# Fitting a nanobody to a mixed acidic and hydrophobic surface

A surface that sets carboxylates beside hydrophobic side chains poses a double problem for a binder. Covering the nonpolar groups is favorable, but it also strips water from the neighboring acids, which then need hydrogen bonds or positive charges in compensation. The target here, a DUF503 domain-containing protein from Chloroflexota, presents such a surface to a nanobody (VHH). All structures below are computed models of the complex, and the binding outcomes are predictions drawn from them, not measurements.

Target sequence: MIVSVCKLFLILPSRSLKDKRRIVRSLTEKAASRFRISVSEVDSNDVPAAAVIGMSSVSSESRHANSIIDRAIEFIQAERPDIEMMDVERETLTGF

Starting nanobody: QVQLVESGGGLVQPGGSLRLSCAASGFTLSRNHMSWVRQAPGEGFEWVSSISRNGNTHDGDSAKGRFTTSRDDAKNTLYLQMSNLQPEDTGVYYCATLVRDEGGEPSISWGQGTQVTVSS

Residues are numbered sequentially along each chain, without an antibody numbering scheme. In the starting model, the nanobody's His33, Ser35, Trp47 and Ser50 hydrogen-bond to target Glu84. Its Leu98 and Pro106 lie against target Phe9, while its Arg53 and Arg100 form salt bridges with target Asp87 and Glu89, respectively. Each variant is made from and compared with the reference, meaning the best design so far, which is initially the starting nanobody.

## The surroundings of target Phe9 and Glu84

The first variant has glutamate in place of Leu98, a CDR3 residue that rests against target Phe9. The mutation is predicted to weaken binding. No reliable arrangement of the complex emerges, but a carboxylate is presumably a poor substitute for a hydrocarbon beside an aromatic ring, especially near the target's acids.

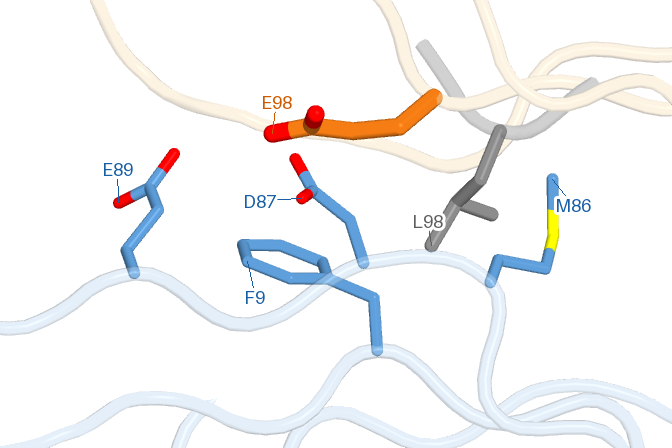
Glutamate (orange) in place of binder Leu98 (gray), with target Phe9, Met86, Asp87 and Glu89 in blue. Here and below, any dashes link polar atoms that lie close in one sampled model; a bond that most other predictions lack is treated as absent in the text.

In CDR1, His33 hydrogen-bonds to target Glu84 and touches Met86. With phenylalanine in place of His33, the modelled interaction gets much weaker. The binder's placement becomes uncertain; a likely cause is that phenylalanine keeps a ring but offers the carboxylate no hydrogen-bond donor.

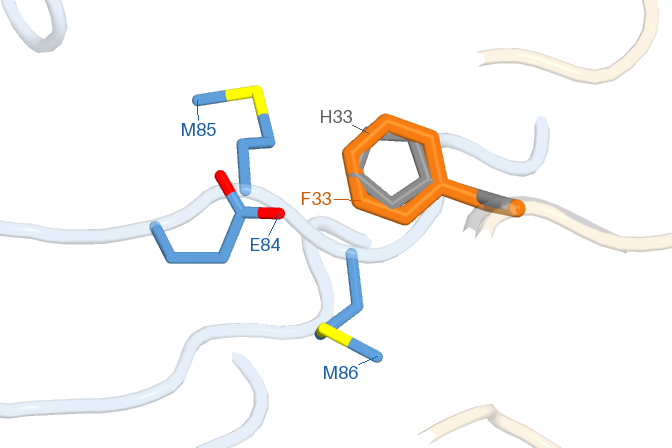
Phenylalanine in place of His33, overlaid on the earlier design's pose, near target Glu84, Met85 and Met86.

Leucine in place of His33 puts an aliphatic group where the imidazole meets target Glu84 and Met86. This variant is expected to be a weaker binder. Its contacts cannot be assigned with confidence, though leucine likewise has no way to satisfy the acid.

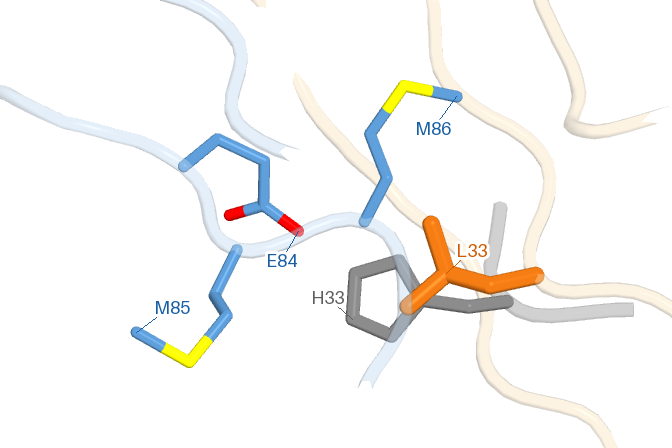
Leucine in place of His33, beside target Glu84, Met85 and Met86.

Ser50 in CDR2 also donates a hydrogen bond to target Glu84. Histidine in place of Ser50 is predicted to weaken binding and leaves the complex poorly defined. Histidine can donate too, so the difficulty may be fitting its ring where a small hydroxyl sits.

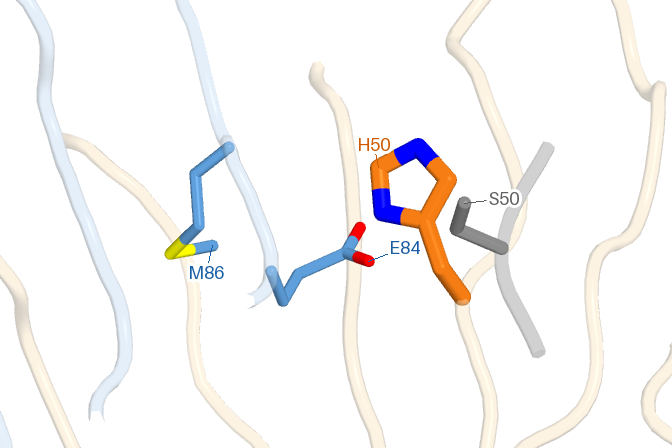
Histidine in place of Ser50, with target Glu84 and Met86.

The next variant carries tyrosine in place of Ser35, a CDR1 hydrogen-bond partner of target Glu84. Predicted binding is essentially unchanged, and the starting design remains the reference. The tyrosine contacts target Ile11, Glu84 and Met86 and bonds to the Met86 backbone, while binder Phe45 gains a backbone hydrogen bond with target Ser14 and binder Glu105 a salt bridge with target Lys7. However, His33 and Ser50 lose their bonds to Glu84, so gains and losses appear to cancel.

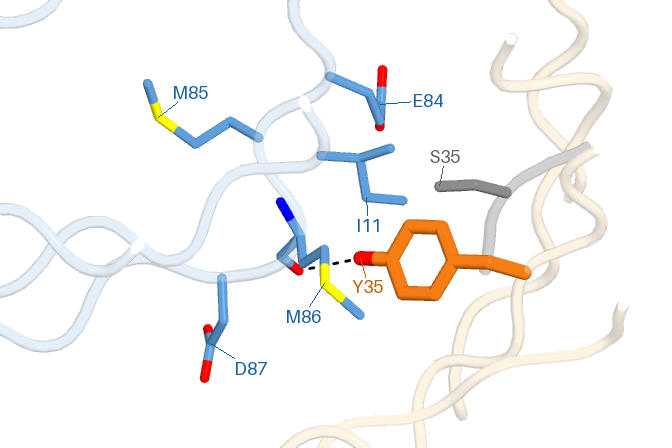
Tyrosine in place of Ser35, among target Ile11, Glu84 and Met86.

## CDR3 against target Phe9 and Glu89

Tyrosine in place of Pro106 enlarges a CDR3 residue that leans on target Phe9. The modelled interaction stays about as strong. The new ring touches both Phe9 and target Glu89, but the added contact brings no evident benefit, and the mutation is not kept.

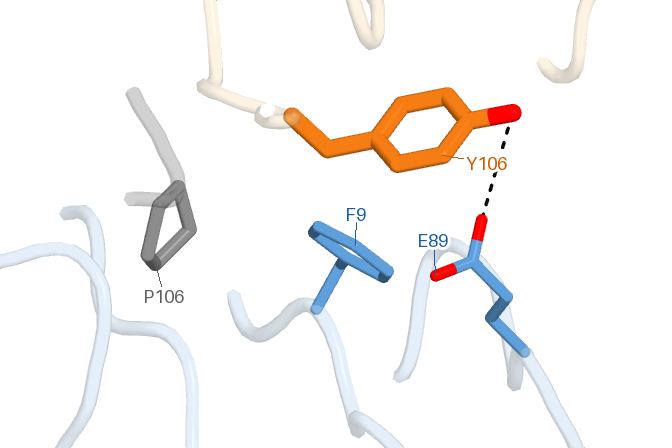
Tyrosine in place of Pro106 near target Phe9 and Glu89, with the old binder overlaid on the new pose.

Glycine in place of Pro106 instead removes the side chain that meets target Phe9. This variant is expected to be a stronger binder and becomes the reference. Glycine only grazes Phe9, so its own contacts do not explain the gain. Release from proline's backbone constraint may let the rest of CDR3 settle more favorably.

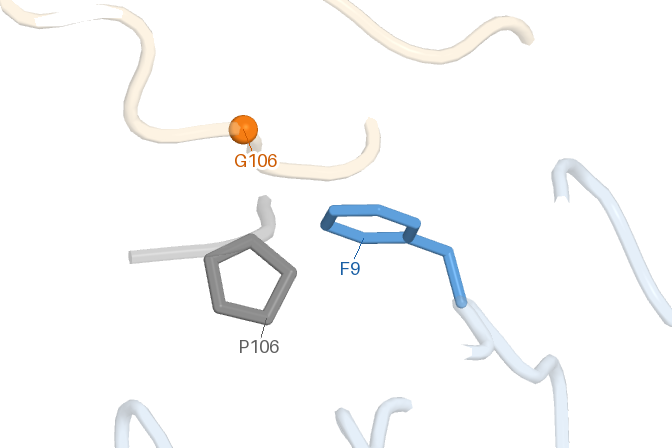
Glycine in place of Pro106 beside target Phe9, with the old binder overlaid on the new pose.

In this reference, Arg100 of CDR3 forms salt bridges with target Asp87 and Glu89. With tyrosine in place of Arg100, the modelled interaction gets weaker. Tyrosine still hydrogen-bonds to both acids, which suggests that the positive charge itself matters, although binder Ile108 also loses contact with target Ile11.

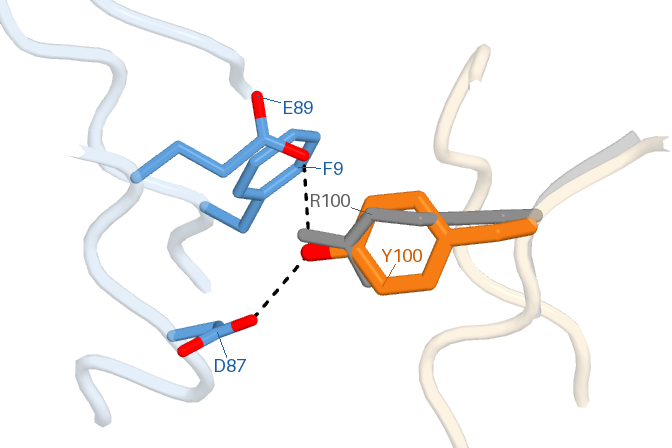
Tyrosine in place of Arg100, with target Phe9, Asp87 and Glu89.

## The strand surface around target Met86

Valine in place of His33 puts a short, branched side chain at the position that bonds to target Glu84 and touches Met86. It is predicted to weaken binding greatly. The model gives no dependable geometry, but as with phenylalanine and leucine, loss of the polar partner for Glu84 is a plausible cause.

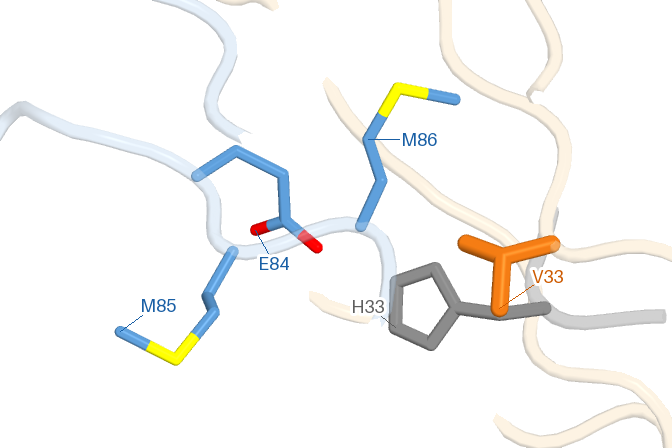
Valine in place of His33, near target Glu84, Met85 and Met86.

Ala96, at the base of CDR3, makes only glancing contact with target Ile11 and Met86. Phenylalanine in place of Ala96 leaves predicted binding about the same and is not carried forward. The ring reaches target Ile11, Val47 and Ala49, and binder Trp47 and Trp110 gain nonpolar contacts. Ser35, however, loses its hold on target Glu84 and Met86, perhaps offsetting the extra packing.

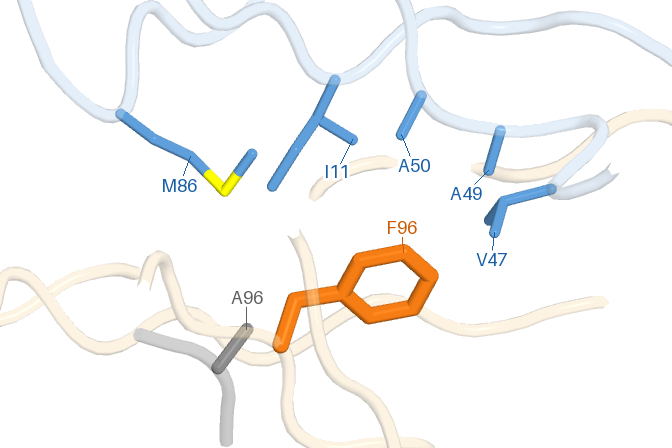
Phenylalanine in place of Ala96, with target Ile11, Val47, Ala49 and Met86.

Glutamine in place of Ala96 brings an amide to the same lightly contacted spot by target Ile11 and Met86. The variant is expected to be a much weaker binder, and its position on the target is unresolved. Since the larger phenylalanine is tolerated, burial of a polar group is a likelier problem than size.

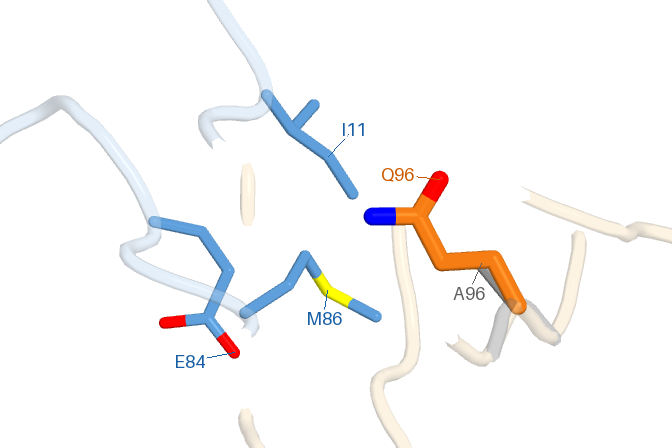
Glutamine in place of Ala96, overlaid on the earlier design's pose, near target Ile11, Glu84 and Met86.

Arginine in place of Ser35 replaces a small residue that bonds to target Glu84 and now also touches Met86. The modelled interaction gets far weaker. Arginine forms a salt bridge with Glu84 and bonds to the Met86 backbone, but His33 and Ser50 lose their bonds to the acid. Tyrosine breaks those same bonds without penalty in the starting design, so there may be an added cost to confining a bulky charged group here.

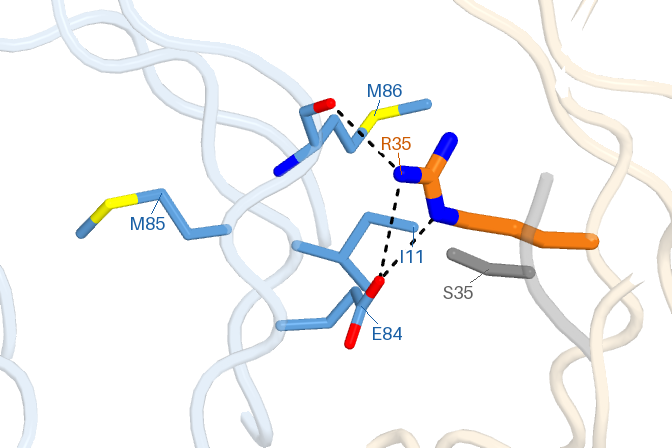
Arginine in place of Ser35, among target Ile11, Glu84, Met85 and Met86.

Glycine in place of Ser50 deletes the CDR2 hydroxyl that bonds to target Glu84. This mutation is predicted to weaken binding. Glycine scarcely reaches the acid, and binder Ser35 and Ile108 lose some packing. Together with the histidine variant, this suggests that position 50 needs a side chain both small and able to donate.

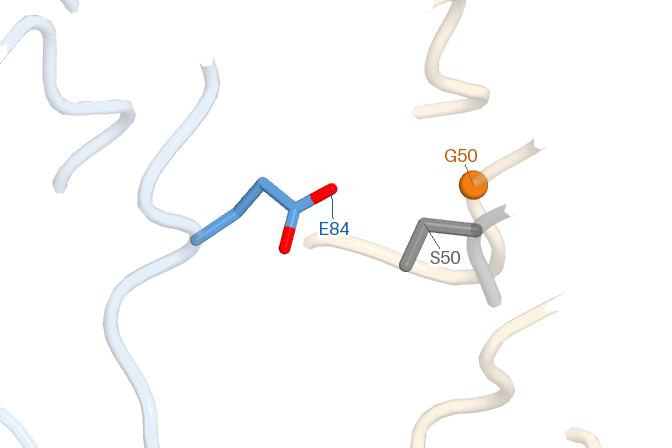
Glycine in place of Ser50, beside target Glu84.

Binder Leu98 lies against target Phe9 and Asp87 in the current reference. With phenylalanine in place of Leu98, the nanobody is expected to be a far weaker binder. The ring keeps Phe9 but not Asp87. Although binder Trp110 gains contact with target Val47, Ser35 loses packing against Glu84 and Ile108 against Ile11, as though the larger residue shifts the interface.

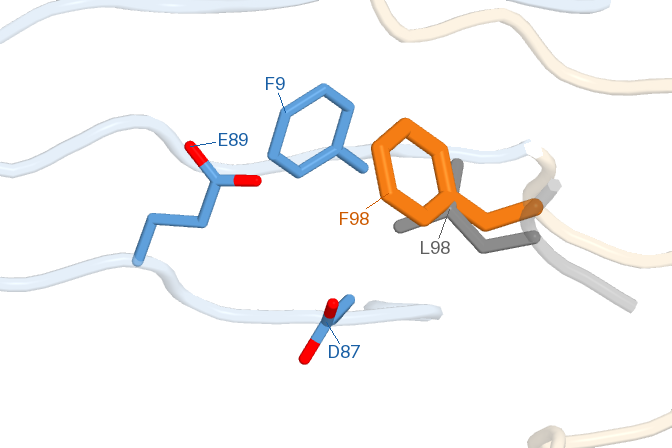
Phenylalanine in place of Leu98, with target Phe9, Asp87 and Glu89.

Lysine in place of His33 introduces a flexible cation where histidine bonds to target Glu84 and touches Met86. The modelled interaction gets stronger, and Lys33 joins Gly106 in the reference. Lysine forms a salt bridge with Glu84, bonds to the backbone of target Met85 and retains the Met86 contact. Binder His58 gains a hydrogen bond to Glu84 as Ser35 loses its own. Lysine probably suits this spot because it combines a nonpolar stem with a charged tip.

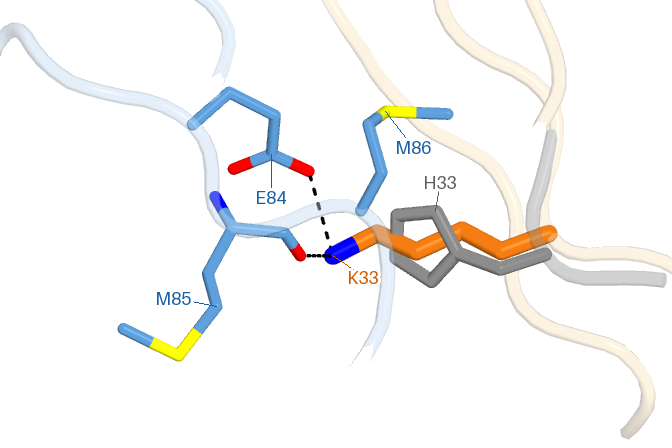
Lysine in place of His33, near target Glu84, Met85 and Met86.

## CDR3 beside target Asp87 and Asp43

Phenylalanine in place of Leu98 is now tested alongside Lys33, with the leucine still touching target Phe9 and Asp87. Predicted binding hardly changes, and leucine stays. This time the ring preserves both contacts, with no losses elsewhere. The anchoring provided by Lys33 may make the interface more tolerant of bulk at position 98.

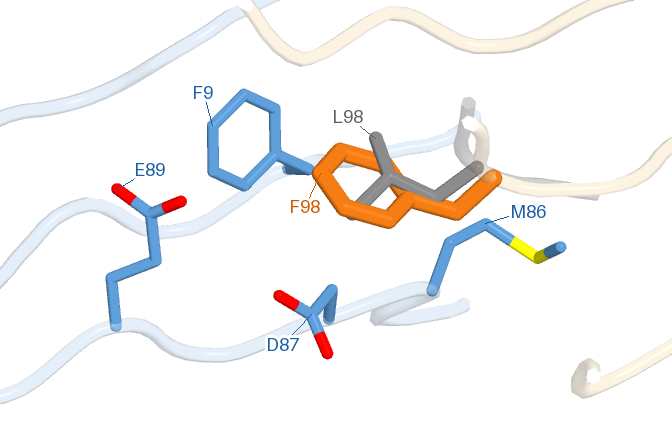
Phenylalanine in place of Leu98, with target Phe9, Met86, Asp87 and Glu89.

Glu105 in CDR3 sits close to another negative charge, target Asp43. Lysine in place of Glu105 is predicted to strengthen binding, and this variant becomes the reference. The lysine rests against Asp43 without a modelled salt bridge, so the benefit probably comes from relieved repulsion and a better general match of charge.

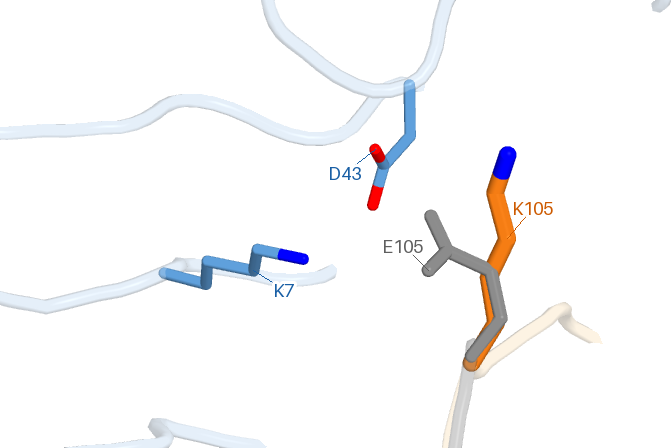
Lysine in place of Glu105, with target Lys7 and Asp43.

## CDR1 along the target's Glu84 strand

Leucine in place of Lys33 alters the residue that engages target Glu84, the Met85 backbone and Met86. The modelled interaction gets much weaker. Of these contacts only Met86 survives, and binder Ser35 and Ile108 lose packing as well. Nonpolar contact alone again seems insufficient at position 33.

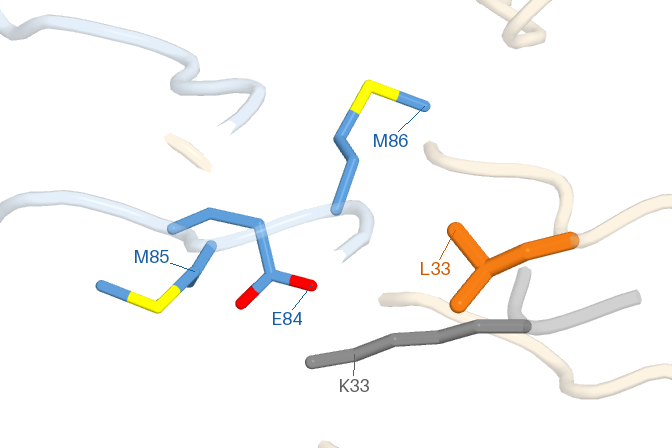
Leucine in place of Lys33, beside target Glu84, Met85 and Met86.

Tyrosine in place of Ser35 returns in a reference where the serine simply touches target Met86. Here it is predicted to weaken binding sharply. The ring again contacts target Ile11, Glu84 and Met86 and bonds to the Met86 backbone, and binder Phe45 and Ile108 gain contacts. Yet Lys33 loses Met85 and Met86, and Ser50 loses its bond to Glu84. A previously neutral mutation is probably costly now because it competes with lysine for the same strand.

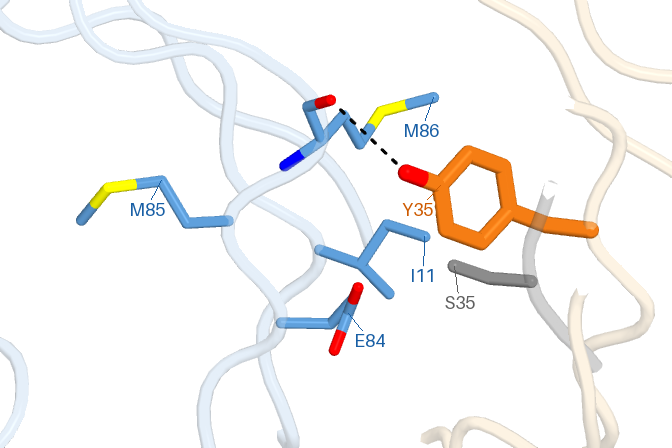
Tyrosine in place of Ser35, among target Ile11, Glu84, Met85 and Met86.

## The interface as a whole

The best design has lysine in place of His33, lysine in place of Glu105 and glycine in place of Pro106. It is expected to be a much stronger binder than the starting nanobody, although confidence in its modelled interface is only moderate.

Final nanobody: QVQLVESGGGLVQPGGSLRLSCAASGFTLSRNKMSWVRQAPGEGFEWVSSISRNGNTHDGDSAKGRFTTSRDDAKNTLYLQMSNLQPEDTGVYYCATLVRDEGGKGSISWGQGTQVTVSS

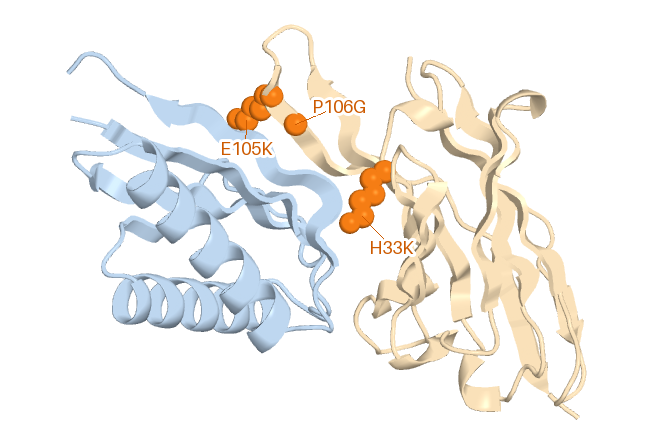
The final complex, with the target pale blue, the binder pale orange and the side chains that differ from the start as orange spheres.

The predictions favor a binder that surrounds target Glu84 with polar partners without crowding them: lysine at position 33, a small donor at 50 and a small residue at 35, supported by His58 and Trp47. They also favor positive charge opposite the target's other acids, with Arg100 facing Asp87 and Glu89 and Lys105 facing Asp43. Leucine at 98 suits target Phe9, and glycine is preferred at 106, possibly for its flexibility. In the final model, binder Val37, Phe45, Ile108 and Trp110 cover the target's nonpolar Ile11, Val47, Ala49 and Met86.

The predictions disfavor nonpolar residues at 33, glutamate at 98 or 105, glutamine at 96, and loss of the hydroxyl at 50 or the charge at 100. Bulky residues at 35 and 98 are neutral at best and can be very costly, depending on the rest of the binder. On this surface, added contacts are not expected to help when they displace the existing partners of Glu84.